The target is a carrier domain-containing protein from Pseudomonadota.

Target sequence: MSDNSMAVTENKIKEIVEVALDKELDEFSMSANFYEEYEMDSLGAVALLVEMQKGFKVKVPEAEMPKILTGNDLRELIVKLIRNKNDADGK

Starting nanobody, numbered sequentially along the chain: EVQLVESGGGQVETGGSLRLSCQASGSVSSILWTAWFRQRPGKEREFVATIESSDGRTTYGSSVKGRFTISRDNAKSTVYLQMNSLKPEDTAVYYCYAQMRTSYSWGQGTQVTVSS

Backbone model:
Amino acid sequence: MSDNSMAVTENKIKEIVEVALDKELDEFSMSANFYEEYEMDSLGAVALLVEMQKGFKVKVPEAEMPKILTGNDLRELIVKLIRNKNDADGK
Amino acid sequence: EVQLVESGGGQVETGGSLRLSCQASGSVSSILWTAWFRQRPGKEREFVATIESSDGRTTYGSSVKGRFTISRDNAKSTVYLQMNSLKPEDTAVYYCYAQMRTSYSWGQGTQVTVSS
Repeated sequence: MSDNSMAVTENKIKEIVEVALDKELDEFSMSANFYEEYEMDSLGAVALLVEMQKGFKVKVPEAEMPKILTGNDLRELIVKLIRNKNDADGK
Repeated sequence: EVQLVESGGGQVETGGSLRLSCQASGSVSSILWTAWFRQRPGKEREFVATIESSDGRTTYGSSVKGRFTISRDNAKSTVYLQMNSLKPEDTAVYYCYAQMRTSYSWGQGTQVTVSS
């Protein structure tokens, strides 16, 4: 079994968001809107895209970037991308 | 809702310069940040540069840092990409992108071709 499909945990997502924001979050909620709760900005959003690709070894299409407003959005997208990669049909 | 229109693309020789424009219309006050992405032949879209609406702070992709400059003219609701020292590998369709709190918008793209 691939570790990628089992590694999509809340702790992993928190870590990726913290690296993207370049700060530690005392309280992290999977439902919190990054722009409203964590002061996400353009630097953080671009870094998040990079960290998602590195952390889960997937290619994140640019069209998906705008849909990532919460940890739940991030998790949903990563699960989808890992599934597509496992089908060996990545674009 | 926000609409984005890019312009300024074209063909230029290696070492040359171009300036791209991205004009926004609609609910332009809702834009949190604007960006340029590009799609090189056979590649996925990749990040080029961003500019924050609130304070004008910028970021750049490593392949363009030092050669490209993103800037804005708020009176014209326009964001620019000044591209200097162009290389053949900069050949791409360049897309303008706007991020709002709960939505987003892409422009149609403008072709830049850098010849040897």

Every structure and binding outcome here is computed, and nothing has been measured.

The first variant is Y97→R, in CDR3, where the tyrosine rests against target P66. Its predicted interface is worse than that of the starting design, which remains the working design. No reliable pose emerges. Proline offers a small nonpolar surface, probably a poor partner for a charged side chain.

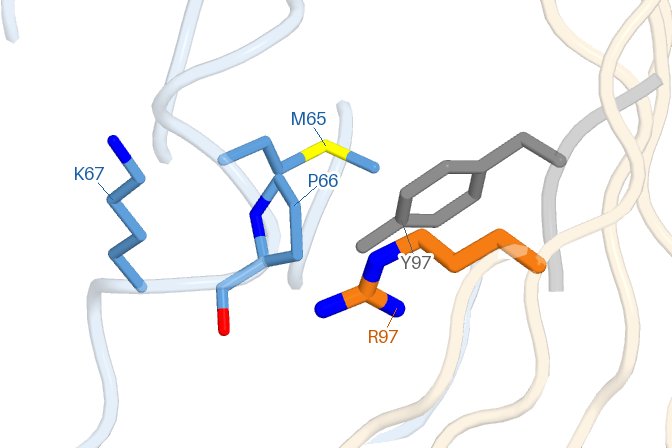
Y97→R near target M65, P66 and K67, with the old side chain gray, the new one orange and target residues blue. Each close-up shows one of several predicted models, with close polar atoms joined by dashes; only those that persist from model to model count as bonds in the text.

Q99→E changes a CDR3 glutamine that lies against target Y35. The variant is predicted to be a weaker binder and is dropped. Its placement is uncertain. Glutamate keeps the shape but loses the amide's hydrogen-bond donor, and its charge may be unwelcome near target E36.

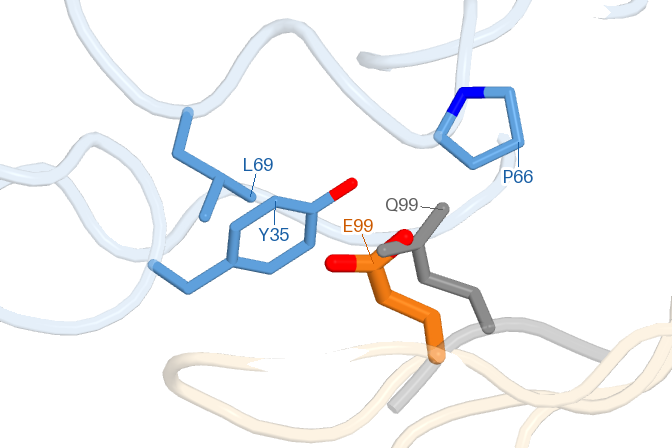
Q99→E with target Y35, P66 and L69.

R57→H replaces the CDR2 arginine that forms a salt bridge with target D41. Affinity is expected to stay put, and R57 is retained. The histidine makes no lasting contact, while binder E44 and F47 pick up contacts with target P61 and E62, respectively. Either the salt bridge contributes little or these gains offset its loss.

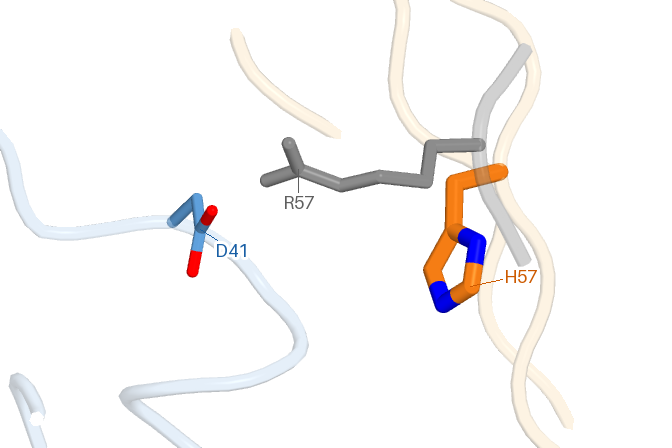
R57→H with target D41.

T50→A/Y97→F removes two hydroxyls. In CDR2, T50 touches and hydrogen-bonds to target S42, while Y97 meets P66. The modelled interface is far better, and this becomes the working design. A50 only grazes S42, and F97 keeps the proline contact. Shedding polar groups may make the surface easier to bury, but neither substitution can be credited alone.

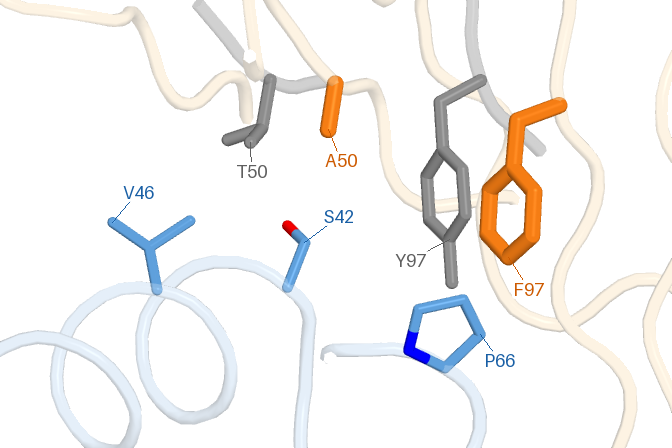
T50→A/Y97→F with target S42, V46 and P66.

T59→A shortens a CDR2 threonine that, in the working design, hydrogen-bonds to target S42 and leans on L43. The variant is a much weaker binder in the prediction and is set aside. It has no dependable pose. Alanine can neither make that bond nor reach as far toward the leucine, so either loss could matter.

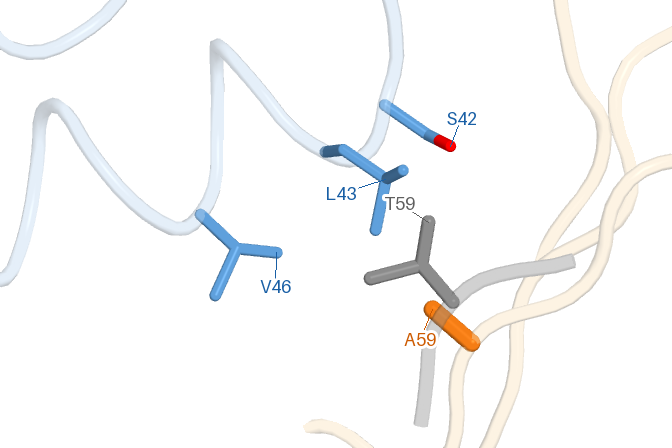
T59→A with target S42, L43 and V46.

W33→F/E52→Q alters both CDR1 and CDR2. W33 covers target S42 and M65, while E52 sits against the like-charged D41 and hydrogen-bonds to S42, including its backbone. Predicted affinity falls sharply, and both original residues stay. The complex cannot be placed with confidence. Any relief of charge repulsion may be outweighed by the smaller ring or altered hydrogen bonding, but the two substitutions cannot be separated.

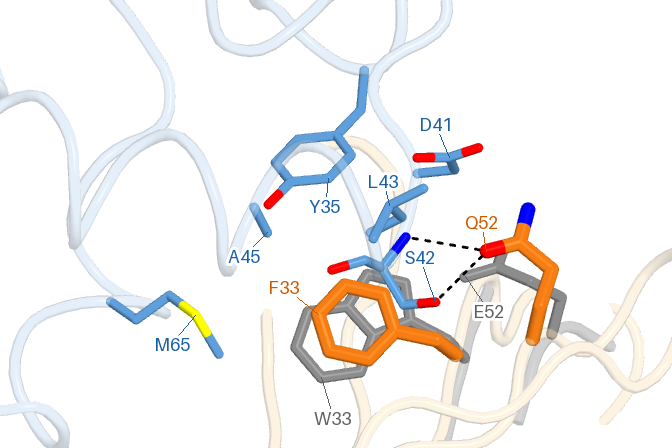
W33→F/E52→Q with target Y35, D41, S42, L43, A45 and M65.

R101→V swaps a CDR3 arginine that touches target E36 and hydrogen-bonds through its own backbone to N33. The computed interface improves, making this the working design. Valine preserves both contacts, so they do not explain the gain. The arginine had no salt bridge to lose, and a compact, branched residue may steady the loop.

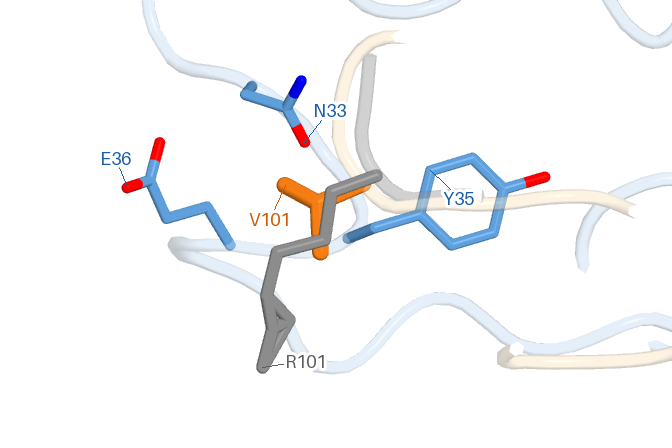
R101→V with target N33, Y35 and E36.

F97→I exchanges the ring against target P66 for an aliphatic side chain. The variant is predicted to bind more strongly and is carried forward. I97 still meets P66, and binder Q99 now also touches that proline and hydrogen-bonds to its backbone. The smaller hydrophobe may let CDR3 settle closer.

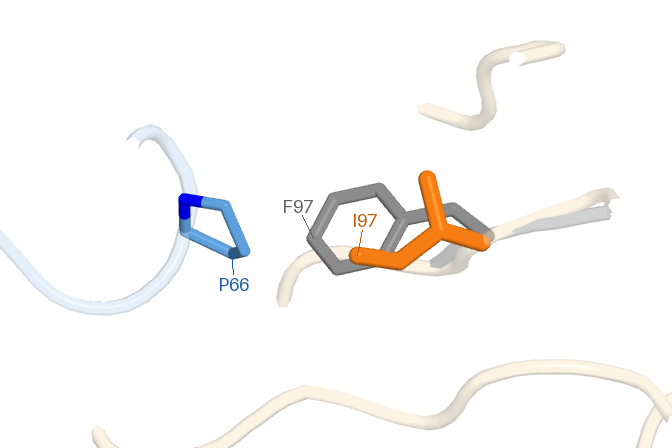
F97→I with target P66.

Y104→R replaces a CDR3 tyrosine lying across target P66 and K67. Affinity is expected to drop steeply, so the working design stands. No trustworthy pose is found. Losing the ring and bringing a positive charge toward K67 are both plausible causes.

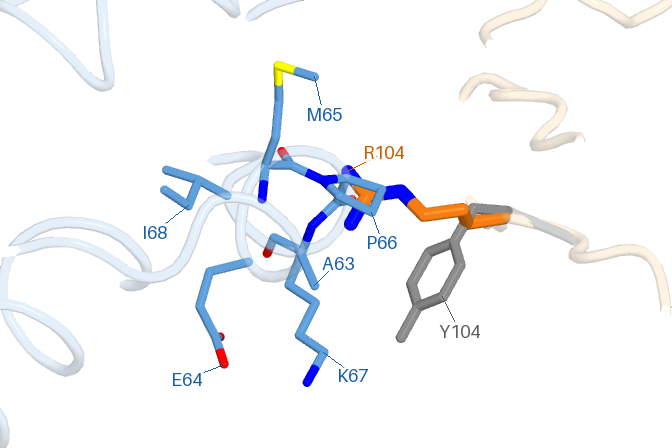
Y104→R overlaid on the earlier design's pose, with target A63 through I68.

Y104→M puts an uncharged, flexible side chain in place of the same ring over P66 and K67. The predicted interface is worse, and tyrosine stays. Methionine holds on to P66 but loses K67. Nonpolar character seems to supply part of what is needed, while the broad ring spans both residues.

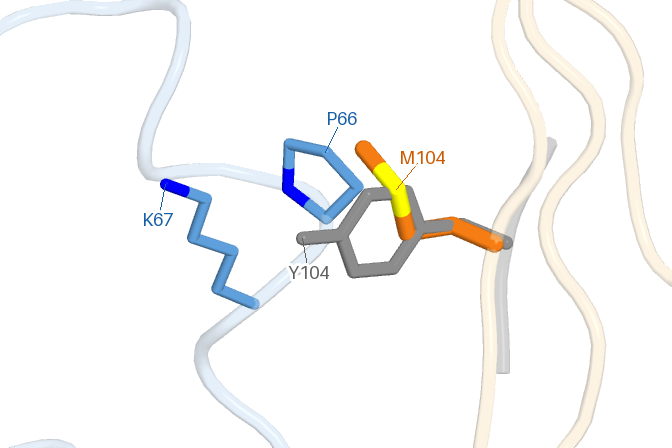
Y104→M with target P66 and K67.

Q99→K/V101→R adds two positive charges to CDR3. Q99 touches target Y35 and P66 and bonds to the proline's backbone, while V101 contacts N33 and E36. The variant is modelled as a far weaker binder and is discarded. Its pose is unresolved. Arginine at 101 was compatible with binding in earlier models, which casts suspicion on the lysine, though that substitution is not tested alone.

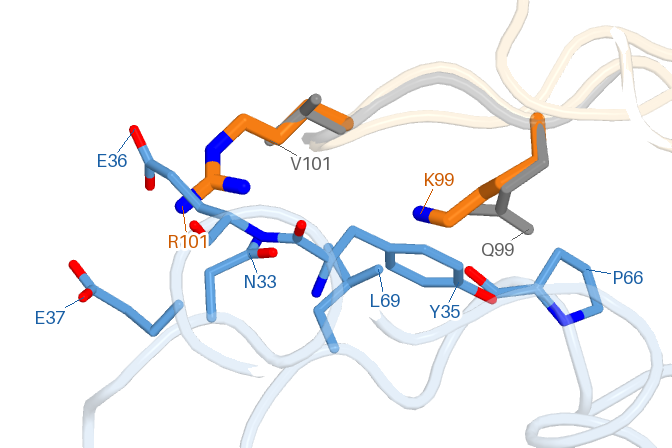
Q99→K/V101→R overlaid on the earlier design's pose, with target N33, Y35, E36, E37, P66 and L69.

W33→L shrinks the tryptophan, which now hydrogen-bonds to target Y35 and contacts D41, S42 and M65. Computed affinity decreases greatly, and W33 is kept. No convincing complex forms. Leucine lacks the indole's breadth and its NH donor, as did phenylalanine earlier, suggesting that hydrophobicity alone is insufficient here.

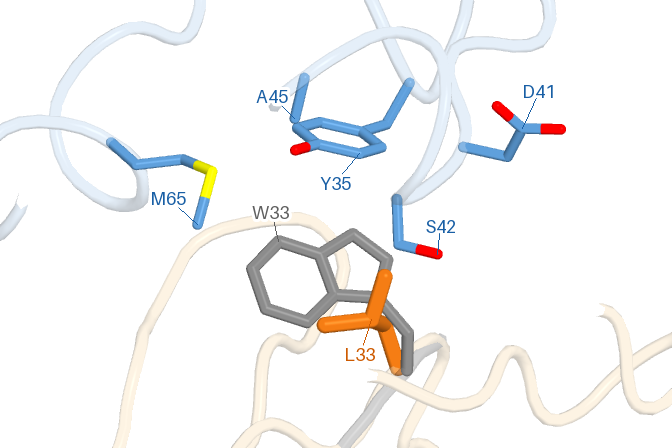
W33→L overlaid on the earlier design's pose, with target Y35, D41, S42, A45 and M65.

E52→Y/V101→I enlarges two residues. E52 hydrogen-bonds to target S42 beside D41, and V101 meets N33 and E36. The modelled interface is far worse, and neither substitution is adopted. The binder has no well-defined position. A bulky ring disturbing the bonds to S42 is a reasonable guess, but the isoleucine could contribute too.

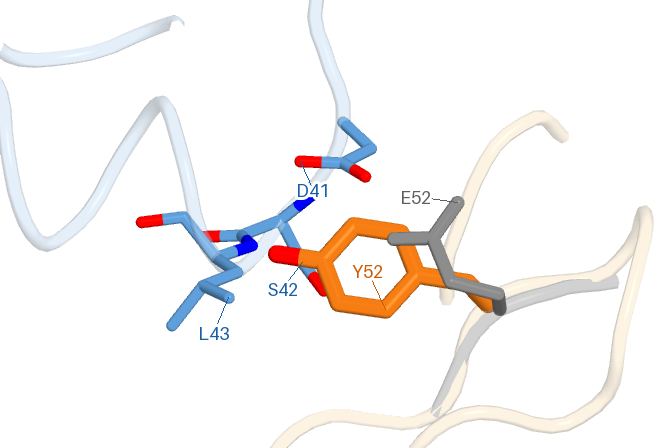
E52→Y overlaid on the earlier design's pose, with target D41, S42 and L43.

Y104→K returns to the tyrosine over target P66 and K67. The variant is predicted to be a much weaker binder and is rejected. It adopts a different pose, in which K104 forms a salt bridge with target D22, hydrogen-bonds to the backbone of A20 and touches L43. As with arginine, the original site seems to disfavor a cation in place of the ring, and the new contacts do not compensate.

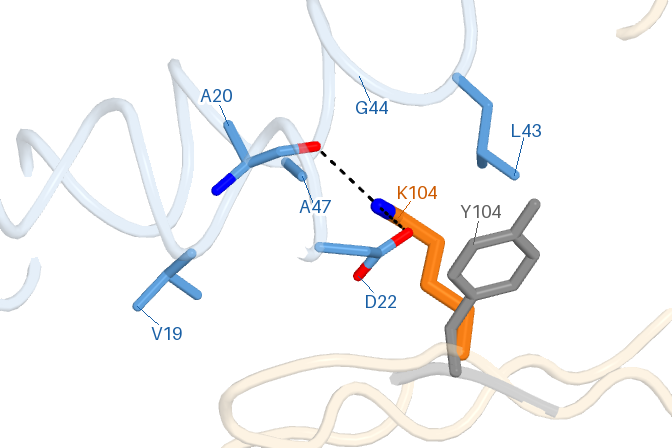
Y104→K with the old binder overlaid on the new pose, showing target V19, A20, D22, L43, G44 and A47.

L32→S makes a CDR1 leucine against target Y35 small and polar. Expected affinity falls a long way, so leucine remains. The pose becomes uncertain. Serine probably leaves the aromatic ring without the nonpolar cover that leucine provides.

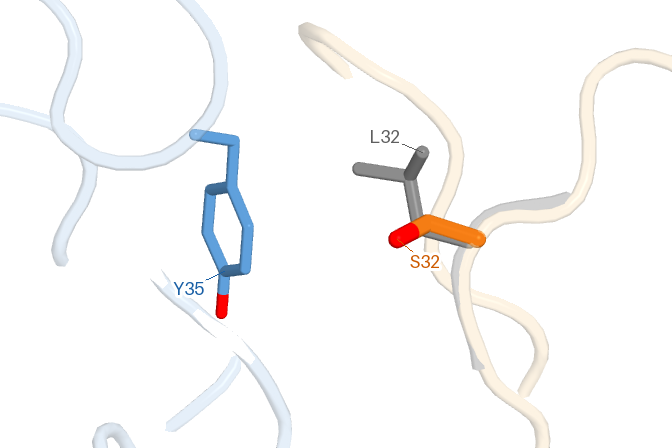
L32→S overlaid on the earlier design's pose, with target Y35.

T102→F enlarges a CDR3 threonine that only brushes target N33 and L69. The predicted interface is about equal to that of the working design, which keeps T102. Phenylalanine skims those same residues and E36. The position appears too peripheral for extra bulk to find a snug fit.

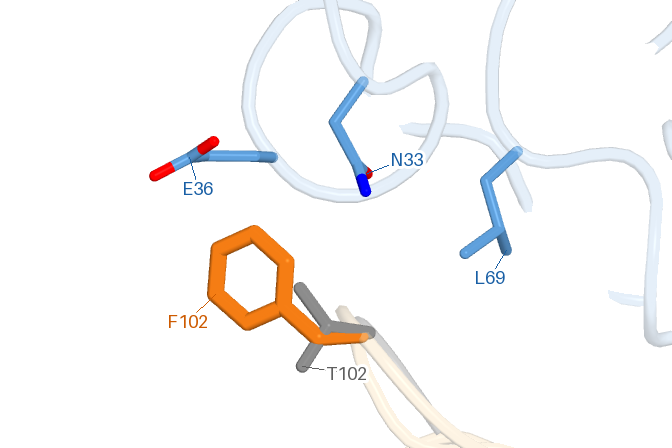
T102→F with target N33, E36 and L69.

E52→D shortens the acid that touches target D41 and hydrogen-bonds to S42. The variant is computed to bind about equally well, and E52 stays. Aspartate keeps the bonds to S42 and remains near the charge of D41, though it no longer packs against that residue, and binder T59 loses its contact with L43. The carboxylate's hydrogen bonds seem to matter more than side-chain length.

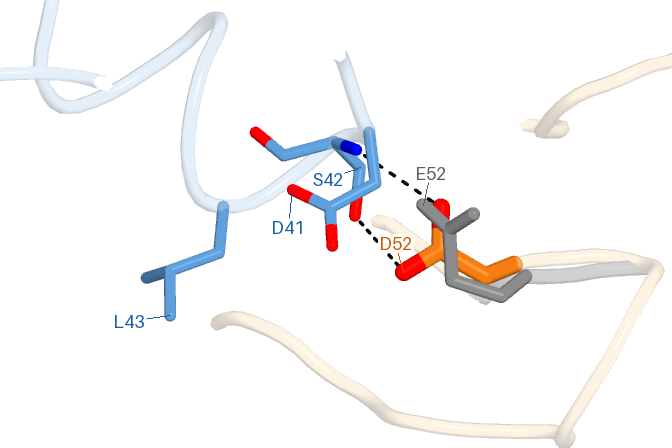
E52→D with target D41, S42 and L43.

The best design overall carries T50→A/Y97→I/R101→V. It has a confidently modelled interface and is predicted to bind far better than the starting nanobody.

Final sequence: EVQLVESGGGQVETGGSLRLSCQASGSVSSILWTAWFRQRPGKEREFVAAIESSDGRTTYGSSVKGRFTISRDNAKSTVYLQMNSLKPEDTAVYYCIAQMVTSYSWGQGTQVTVSS

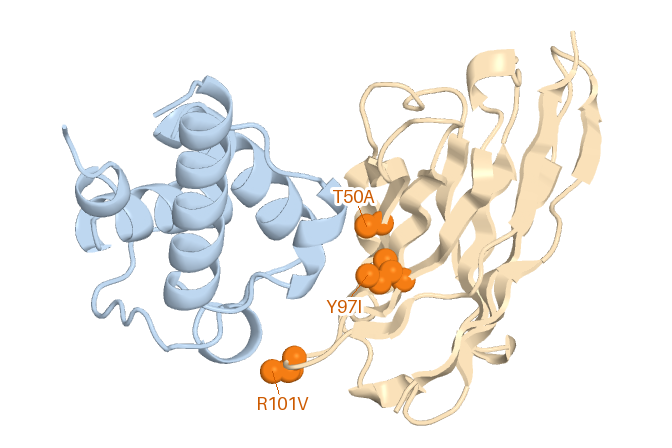
The final complex, with the target pale blue, the binder pale orange and side chains that differ from the start as orange spheres.

The predictions favor a binder that covers three patches on this target. Around target Y35, they favor leucine at binder position 32 and tryptophan at 33, whose ring also reaches S42 and M65, with valine at 101 beside E36. Around target S42 and L43, they favor threonine at 59 and accept either acid at 52, despite nearby D41. Around target P66 and K67, they favor isoleucine at 97, glutamine at 99 and tyrosine at 104. Framework F37 and F47 add contacts around target E62 and M65, although neither is varied.

Alanine at 50 belongs to the favored combination without being tested alone, and positions 57 and 102 each tolerate the one alternative tried. The predictions argue against shrinking L32, W33 or T59, giving up the ring at 104, or placing charged side chains at 97, 99 or 104, around the target's proline.